# Design review: a minibinder for a Bacillaceae cytosolic protein

The target is a cytosolic protein from Bacillaceae, or possibly one domain of it.

Target sequence: MEQFSNEKPVSGLNDLAQLELAVEASQKMTGSSTMSMDPESLSQAQKSIEDARSHLEQVKLTGVDQVFLENQKKLLDQCQHQLNEAKK

Starting binder sequence: SDEIKELIEAIKKVAEAVETMPNPEEIKEIIMKSIEKVKELLKKLGDEEKLEEVDRFERLLKKNDPETIKRLARLFLEALIEILEEALEELESQ

Structure prediction before any mutation:
């Protein structure tokens, strides 16, 4: 039992909301940067993906809904793939 | 303060009821209605910080499918209760 899973409900729900927002930001920045191909925009999109993944890993430690987390991971994988394809 | 206490009790009953509800779409709708009532009360109190927090929860609710919301239903309803209990404590400490 490594995971502390009895965090207060408000804190737990805030963690999920913040993760979803970070993933959404990554999606918007990835879409925008791959249209413009501006090097700074591409770099910021990559950083936003890394930031969202860090949020994802921290939320995993709190024992929240595994299905929700897997869906967020899929969205970030898609962002990373799109960014990688644009660089080709 | 009586209005807050009444809403807390109503949401506790919703939390108990959703545990036996089979239809995820009905669960999502009743949680959405609970959020609306909490927002109305927070607007009357002028508590912008808690209102903003509930707005974020509402966004999370609306962006997710009913099956996901059914799995998170207890978390949503308990978070609303906690927000109301905090508002009640702040009001009674004035």
């Amino acid at each position: 039992m490594e995971q502390f899973s009895n965090e207060k409900p408000v804190s737990g729900l805030n963690d999920l909301a913040q993760l979803e927002l970070a993933v959404e930001a990554s999606q918007k920045m990835t879409g925008s940067s791959t249209m413009s191909m501006d090097p700074e925009s591409l770099s910021q999109a990559q950083k936003s993906i890394e930031d969202a993944r860090s949020h994802l890993e921290q939320v995993k430690l709190t024992g929240v809904d595994q299905v929700f987390l897997e869906n967020q991971k899929k969205l970030l994988d898609q962002c990373q793939h799109q960014l990688n394809e644009a660089k080709k | 303060s009586d209005e807050i206490k009444e809403l807390i009790e109503a949401i506790k009953k919703v939390a108990e009821a959703v545990e036996t509800m089979p239809n995820p779409e009905e669960i999502k709708e009743i949680i959405m209605k609970s959020i609306e009532k909490v927002k109305e009360l927070l607007k009357k109190l002028g508590d912008e910080e808690k209102l903003e927090e509930v707005d974020r929860f509402e966004r999370l609710l609306k962006k997710n499918d009913p099956e996901t919301i059914k799995r998170l239903a207890r978390l949503f309803l308990e978070a609303l209760i906690e927000i109301l209990e905090e508002a009640l404590e702040e009001l009674e400490s004035q």

All structures and binding outcomes described here are computed predictions, not measurements.

## 1. F57K/K63L/E78L

The predicted effect of F57K/K63L/E78L on binding is strongly detrimental, so the starting design remains the baseline. There, binder Phe57 rests against target Leu13 and Asn14, binder Lys63 forms a salt bridge with target Glu24, and binder Glu78 touches target Pro9. The variant cannot be placed reliably on the target, plausibly because it gives up both aromatic packing and a charge pair.

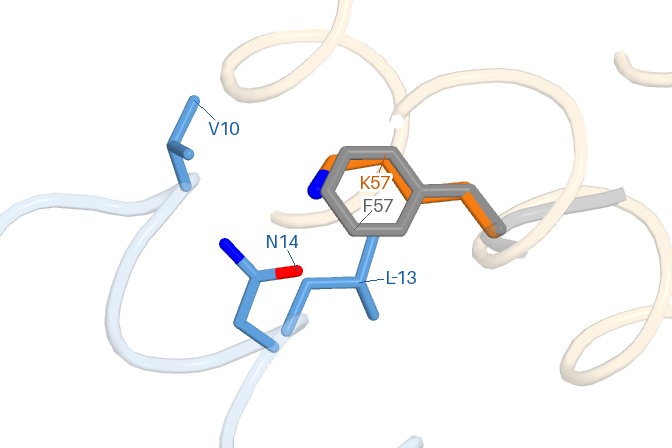
F57K overlaid on the baseline pose near target Val10, Leu13 and Asn14, with the old side chain gray, the new one orange and target residues blue. These views use one predicted model apiece and draw its polar contacts as dashes; the text goes by what most predictions agree on, which may be fewer bonds.

## 2. R59H/L61F

Once R59H/L61F is introduced, the modelled interaction weakens sharply and has no well-defined geometry. Binder Arg59 pairs with target Glu24, which a shorter, mostly neutral histidine is unlikely to do. Binder Leu61 has no steady contact with the target, so any harm from phenylalanine there may be indirect.

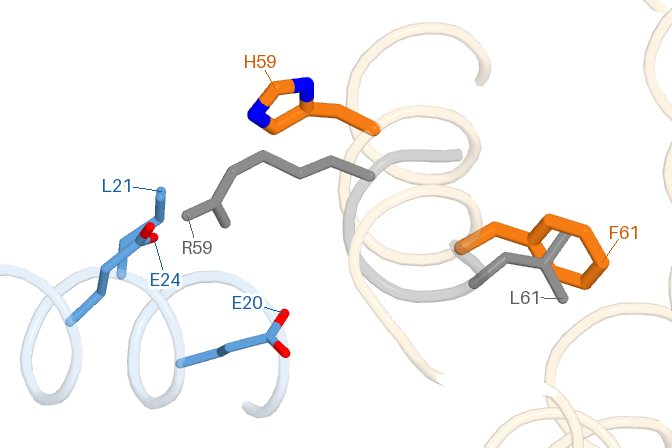
R59H/L61F, shown with target Glu20, Leu21 and Glu24.

## 3. F57R/L75E

With F57R/L75E, the complex is expected to form far less readily. Binder Phe57 and Leu75 meet target Leu13 from helices 3 and 4 respectively, and the latter also covers target Pro9. No convincing binding mode emerges, which suggests that charged replacements suit this nonpolar patch poorly.

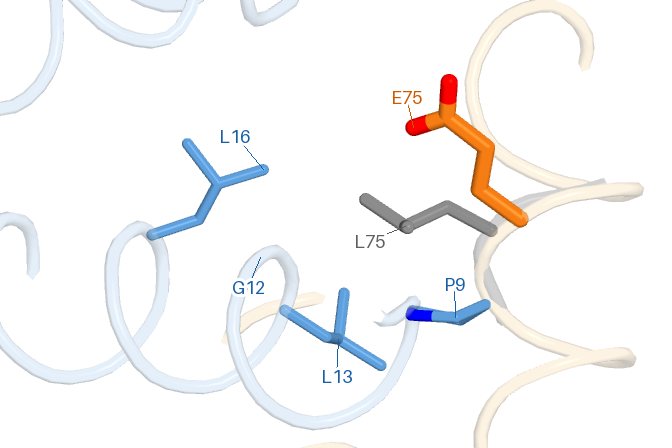
L75E overlaid on the baseline pose beside target Pro9, Gly12, Leu13 and Leu16.

## 4. E53P/F57W/I83V

Modelled with the target, E53P/F57W/I83V appears to be a much weaker binder, and its placement is uncertain. In the baseline, binder Glu53 hydrogen-bonds to target Asn14, and binder Ile83 lies against target Val10. Proline may distort helix 3, tryptophan may crowd the space Phe57 fills, and valine may fall short of the target.

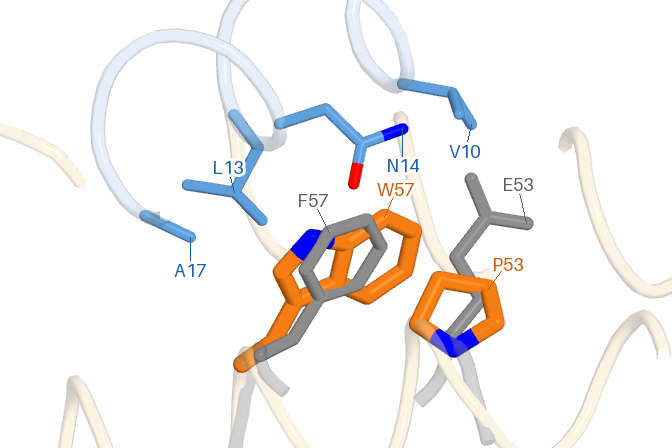
E53P/F57W on the baseline pose, with target Val10, Leu13, Asn14 and Ala17.

## 5. L60I/R71K/L72E

Predicted binding after L60I/R71K/L72E falls far below the baseline, leaving no dependable complex to inspect. Binder Leu60 normally sits among target Leu13, Ala17, Glu20 and Phe68, while binder Arg71 and Leu72 both meet target Asp65. Glutamate at 72 probably repels that aspartate, though the two conservative changes could also spoil the fit.

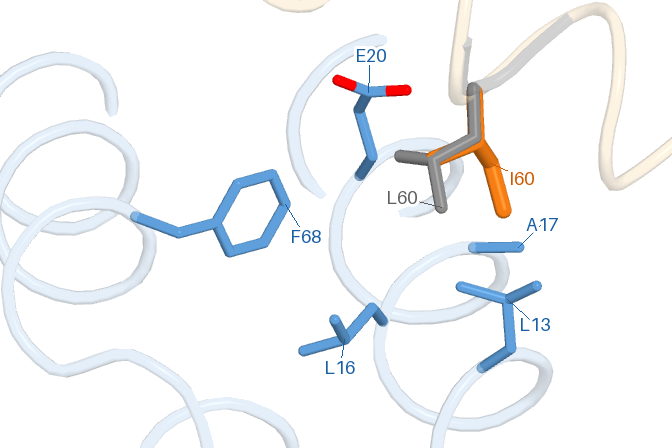
L60I on the baseline pose among target Leu13, Leu16, Ala17, Glu20 and Phe68.

## 6. E53L/A79S

The computed effect of E53L/A79S on binding is favorable, and this variant becomes the baseline. Like the alanine it replaces, binder Ser79 fits against target Pro9 and Val10, but it also hydrogen-bonds to their backbone. Binder Leu53 only grazes the target, giving up the hydrogen bond to target Asn14. Binder Arg56 now supplies one and also contacts target Ala17. A small hydroxyl that satisfies the target backbone is a plausible source of the gain, although neither change is tested alone.

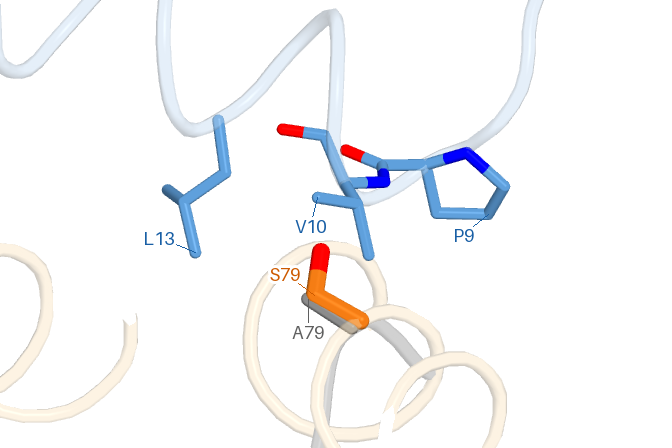
A79S beside target Pro9, Val10 and Leu13.

## 7. L53A/R56Y/R71Y

Once L53A/R56Y/R71Y is introduced, the predicted interaction weakens greatly, with no settled orientation. Binder Leu53 has little contact to lose, whereas binder Arg56 bonds to target Asn14 and binder Arg71 pairs with target Asp65. Rigid, neutral tyrosines probably substitute poorly for these flexible, charged side chains.

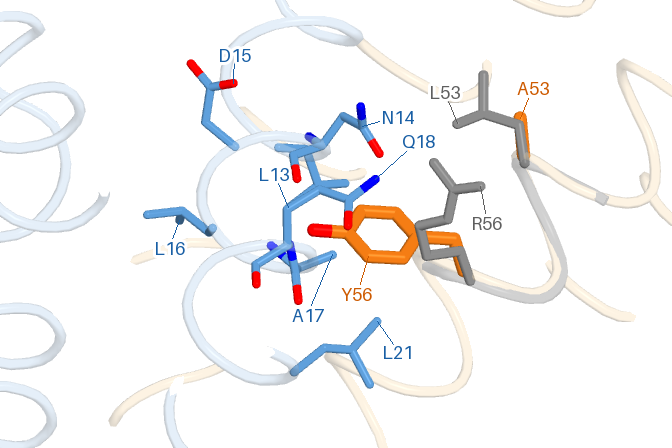
L53A/R56Y overlaid on the baseline pose near target Asn14, Ala17, Gln18 and Leu21.

## 8. T68R/L75I

If the binder carries T68R/L75I, its complex is expected to form much less readily. Binder Thr68 only brushes target Phe68, while binder Leu75 covers target Pro9 and Leu13. Arginine may be awkward beside the aromatic ring, and isoleucine's branch near the backbone may alter packing, but the modelled complex is too uncertain to tell.

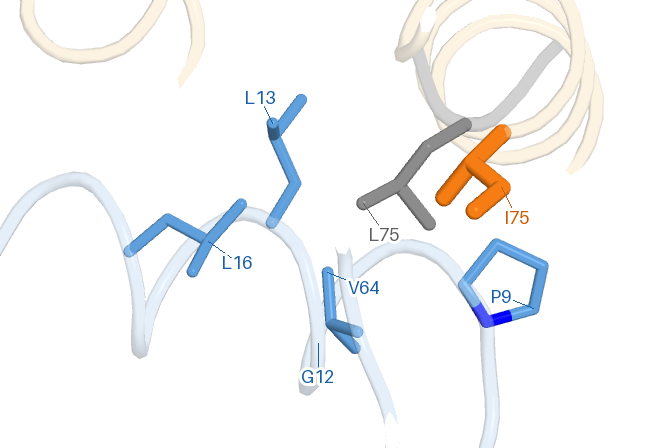
L75I on the baseline pose, with target Pro9, Leu13, Leu16 and Val64.

## 9. F57R/E78S

In the model, F57R/E78S seems a far weaker binder and finds no clear docking position. Binder Phe57 spans target Val10, Leu13 and Asn14 in this baseline, so arginine again brings charge to a largely nonpolar surface. Shortening binder Glu78 may also cost its contact with target Pro9.

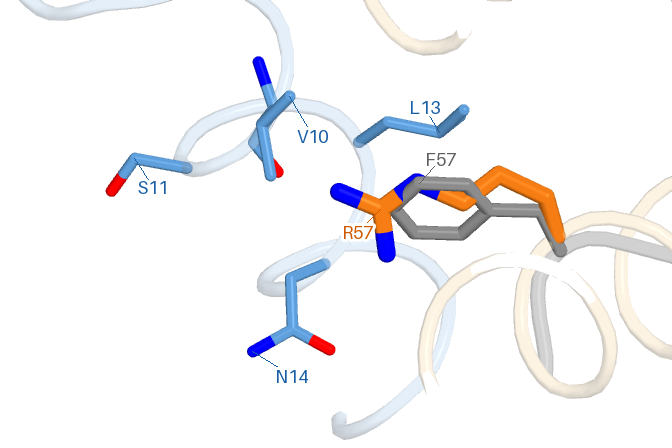
F57R overlaid on the baseline pose by target Val10, Ser11, Leu13 and Asn14.

## 10. L72A/L75V/E78D

Computed binding after L72A/L75V/E78D drops steeply, and no reliable arrangement remains. All the changes shorten side chains on binder helix 4, where Leu72 reaches target Leu16 and Asp65, and the other two positions reach target Pro9. Since polarity and charge are broadly preserved, the result suggests that reach matters here.

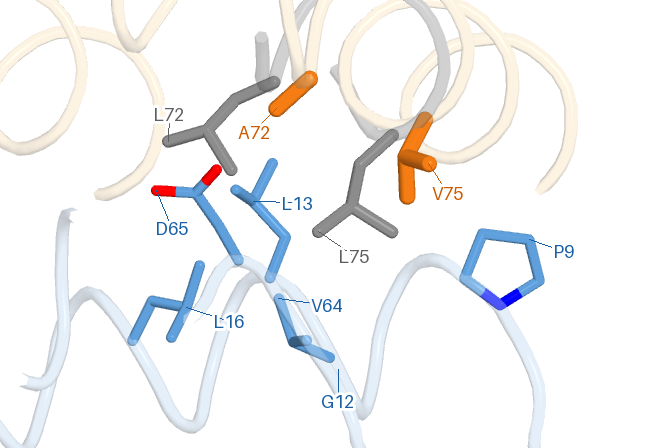
L72A/L75V on the baseline pose, facing target Pro9, Leu13, Leu16 and Asp65.

## 11. F76Q/E78R

The predicted effect of F76Q/E78R is severely detrimental, with the binder's position left unresolved. Binder Phe76 helps enclose target Leu13, and polar glutamine would likely shield it less well. The charge reversal at binder position 78, next to target Pro9, may contribute too.

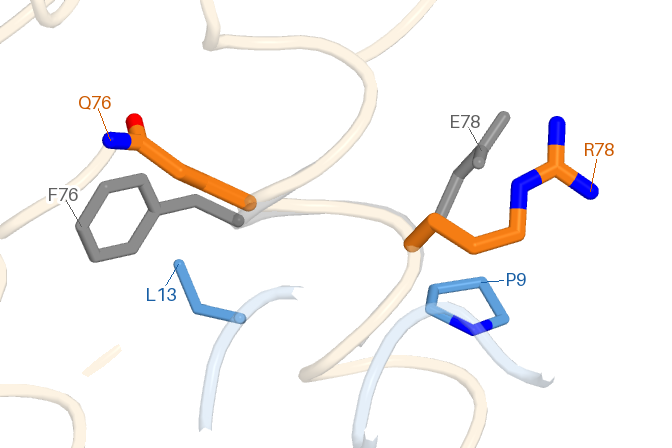
F76Q/E78R overlaid on the baseline pose near target Pro9 and Leu13.

## 12. L72K/L75I

With L72K/L75I in place, the modelled interaction weakens drastically and lacks a trustworthy geometry. Lysine at binder position 72 could in principle pair with target Asp65, but the original leucine also contacts nonpolar target Leu16. Losing that fit may be costly, though L75I, shared with variant 8, could equally be responsible.

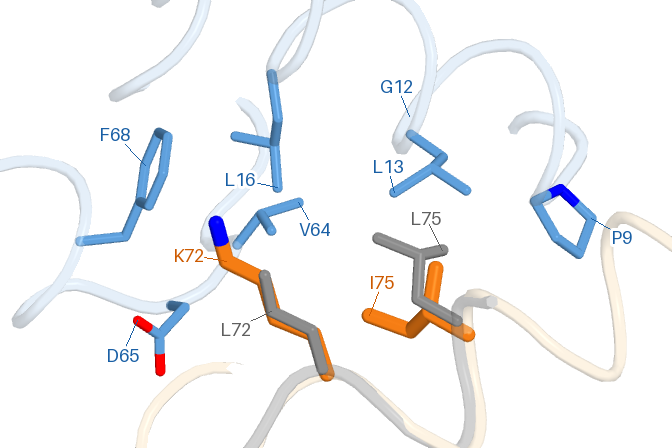
L72K/L75I on the baseline pose among target Pro9, Leu13, Leu16, Asp65 and Phe68.

## 13. F57K/R59Q/T68S

A binder carrying F57K/R59Q/T68S is expected to form its complex far less readily. Binder position 57 loses the ring that covers target Val10 and Leu13, and position 59 loses the charge that complements target Glu24. These seem likelier causes than trimming the lightly engaged binder Thr68, although no firm placement confirms this.

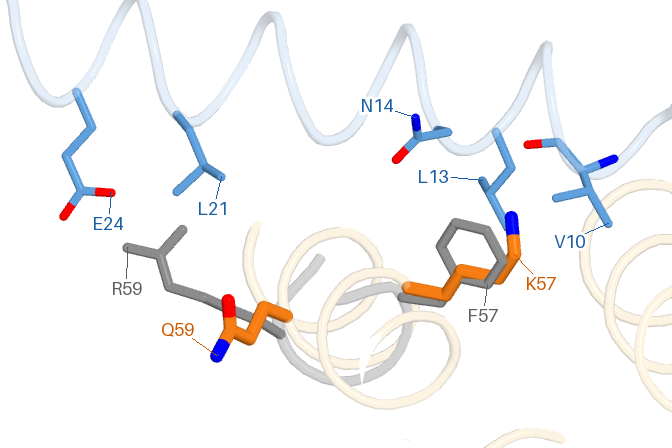
F57K/R59Q overlaid on the baseline pose, with target Val10, Leu13, Asn14, Leu21 and Glu24.

## 14. R59Y/R71K/L75G

Modelled in complex, R59Y/R71K/L75G looks like a much weaker binder with no definite binding mode. Glycine removes the binder side chain covering target Pro9 and Leu13 and may loosen helix 4. Tyrosine cannot keep the salt bridge to target Glu24, and lysine may not reproduce arginine's fit at target Asp65 and Val67.

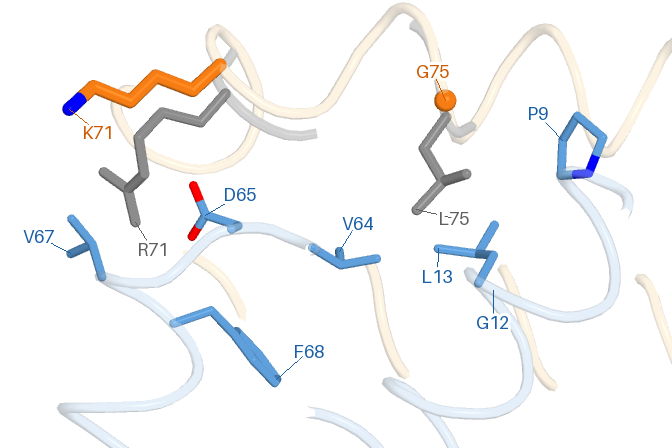
R71K/L75G on the baseline pose beside target Pro9, Leu13, Asp65 and Val67.

## 15. R71N/E78L

Predicted binding after R71N/E78L moves sharply downward, and the new contacts cannot be assigned. Short, neutral asparagine cannot replace the salt bridge from binder Arg71 to target Asp65. Leucine at binder position 78 might suit target Pro9, but any such benefit is hidden in this combination.

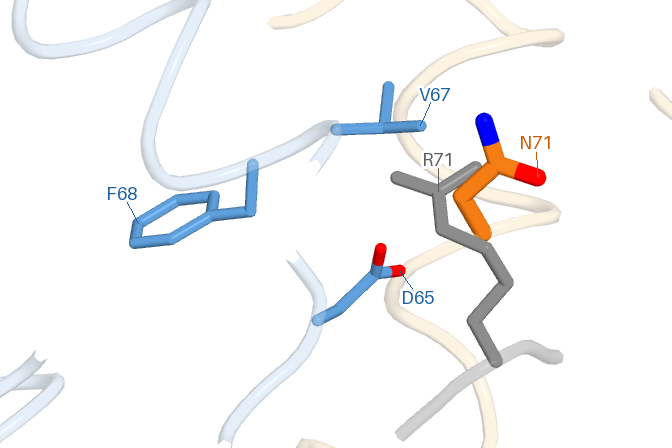
R71N with target Asp65, Val67 and Phe68.

## 16. R56E/F57Y

The modelled effect of R56E/F57Y on binding is highly unfavorable, and no credible docking results. Glutamate probably disrupts the hydrogen bond from binder Arg56 to target Asn14. Tyrosine keeps the ring at binder position 57 but adds a hydroxyl that may be hard to accommodate near target Val10 and Leu13.

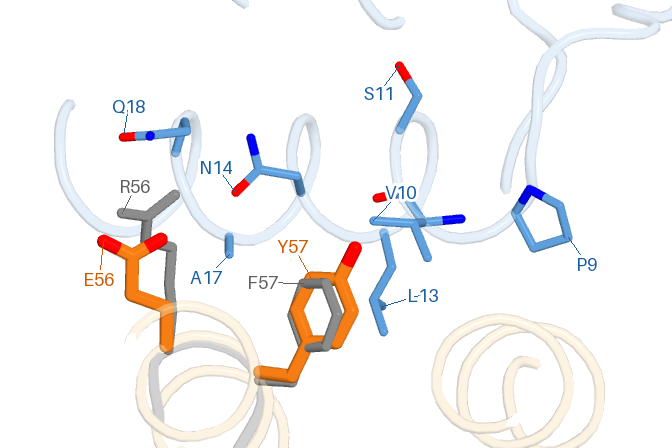
R56E/F57Y overlaid on the baseline pose near target Val10, Leu13, Asn14 and Ala17.

## 17. R56L/E82Q

Once R56L/E82Q is introduced, the predicted interaction strengthens, and both changes join the baseline. Binder Leu56 gives up the hydrogen bond to target Asn14, keeps contact with target Ala17 and adds target Leu21. Binder Gln82 loses glutamate's salt bridge to target Lys8 but retains the hydrogen bond to the backbone of target Val10. The added nonpolar packing may outweigh the lost polar contacts, though the two contributions cannot be separated.

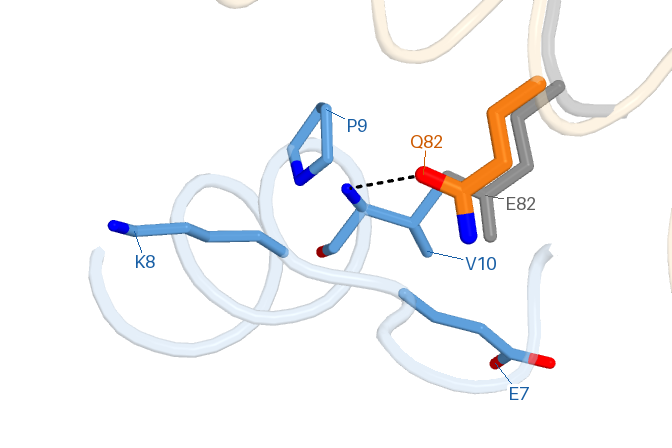
E82Q beside target Glu7, Lys8, Pro9 and Val10.

## 18. K13E/L41V/T68M

With K13E/L41V/T68M, the complex is expected to form more readily, making this variant the baseline. Where binder Thr68 only skims target Phe68, methionine settles against both target Val67 and Phe68, a patch that plausibly suits its long, flexible, nonpolar side chain. Binder positions 13 and 41, in helices 1 and 2, make no steady target contact before or after. T68M is therefore the most visible explanation, but indirect help from the other changes remains possible.

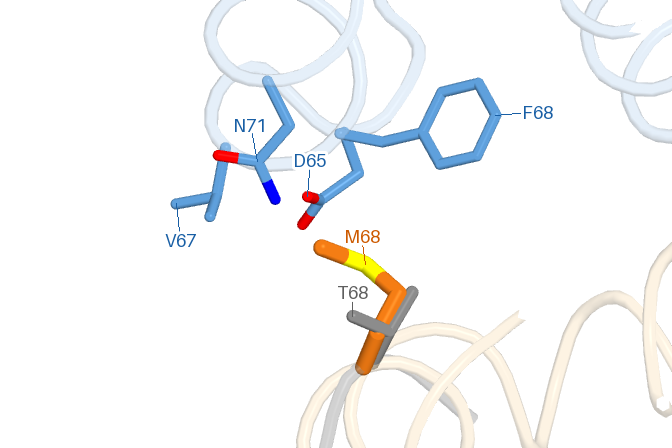
T68M with target Asp65, Val67, Phe68 and Asn71.

## 19. R71Q/L75K

As modelled, R71Q/L75K appears to be a far weaker binder, and the baseline stands. Binder Gln71 loses the salt bridge to target Asp65 and scarcely reaches that residue or target Val67. Binder Lys75 leaves target Pro9 and lies against target Leu13 and Leu16, probably an unfavorable setting for a charge. Elsewhere, the salt bridge between binder Arg59 and target Glu20 disappears.

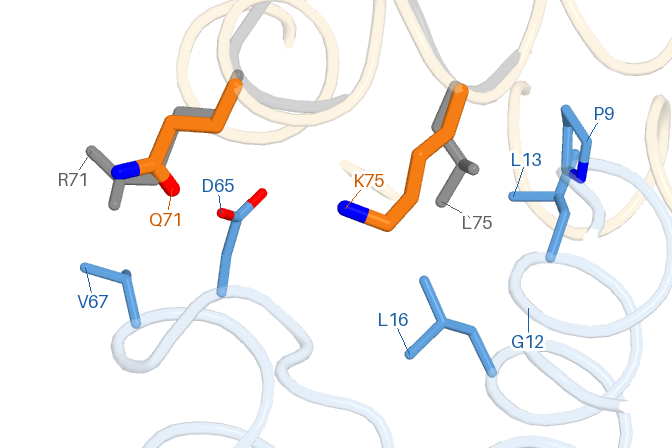
R71Q/L75K among target Pro9, Leu13, Leu16, Asp65 and Val67.

## The resulting design

The best design is variant 18, which carries K13E/L41V/E53L/R56L/T68M/A79S/E82Q relative to the start. It is predicted to bind far better than the starting design, and its interface is modelled with confidence.

Final binder sequence: SDEIKELIEAIKEVAEAVETMPNPEEIKEIIMKSIEKVKEVLKKLGDEEKLELVDLFERLLKKNDPEMIKRLARLFLESLIQILEEALEELESQ

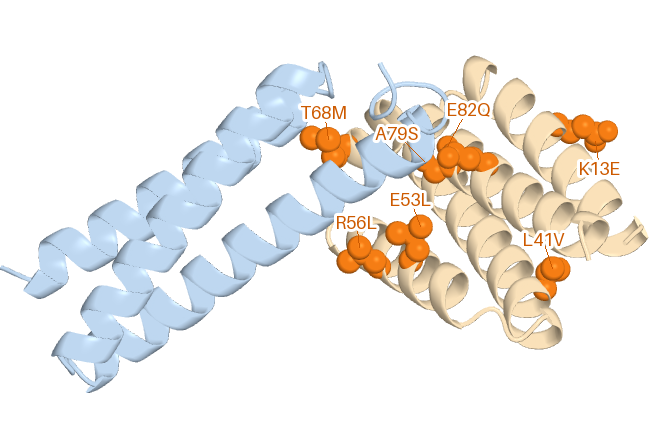
The final complex, with the target pale blue, the binder pale orange and side chains that differ from the start as orange spheres.

## What this target wants from a binder

The predictions favor a nonpolar core on binder helices 3 and 4. Binder Phe57, Leu60, Leu75 and Phe76 surround target Leu13, while binder Leu72 covers target Leu16 and binder Ile83 covers target Val10. They also favor extending this surface with aliphatic side chains: leucine at binder position 56 for target Ala17 and Leu21, and methionine at 68 for target Val67 and Phe68.

Around the core, the favored design meets the backbone of target Pro9 and Val10 with neutral hydrogen-bonding groups, binder Ser79 and Gln82. It keeps positive charge opposite the target's acids, with binder Arg59 and Lys63 at target Glu20 and Glu24, and binder Arg71 at target Asp65. Binder Asn64 adds a hydrogen bond to target Glu20.

The predictions disfavor variants that put charged or polar residues in the core, shorten its leucines, or replace binder Arg59 or Arg71. Even conservative changes such as L75I, F57Y and R71K appear only in variants predicted to bind far worse. Because every variant combines changes, these preferences are inferences about individual positions, and the best-supported approach is to preserve the core while adding contacts at its edges.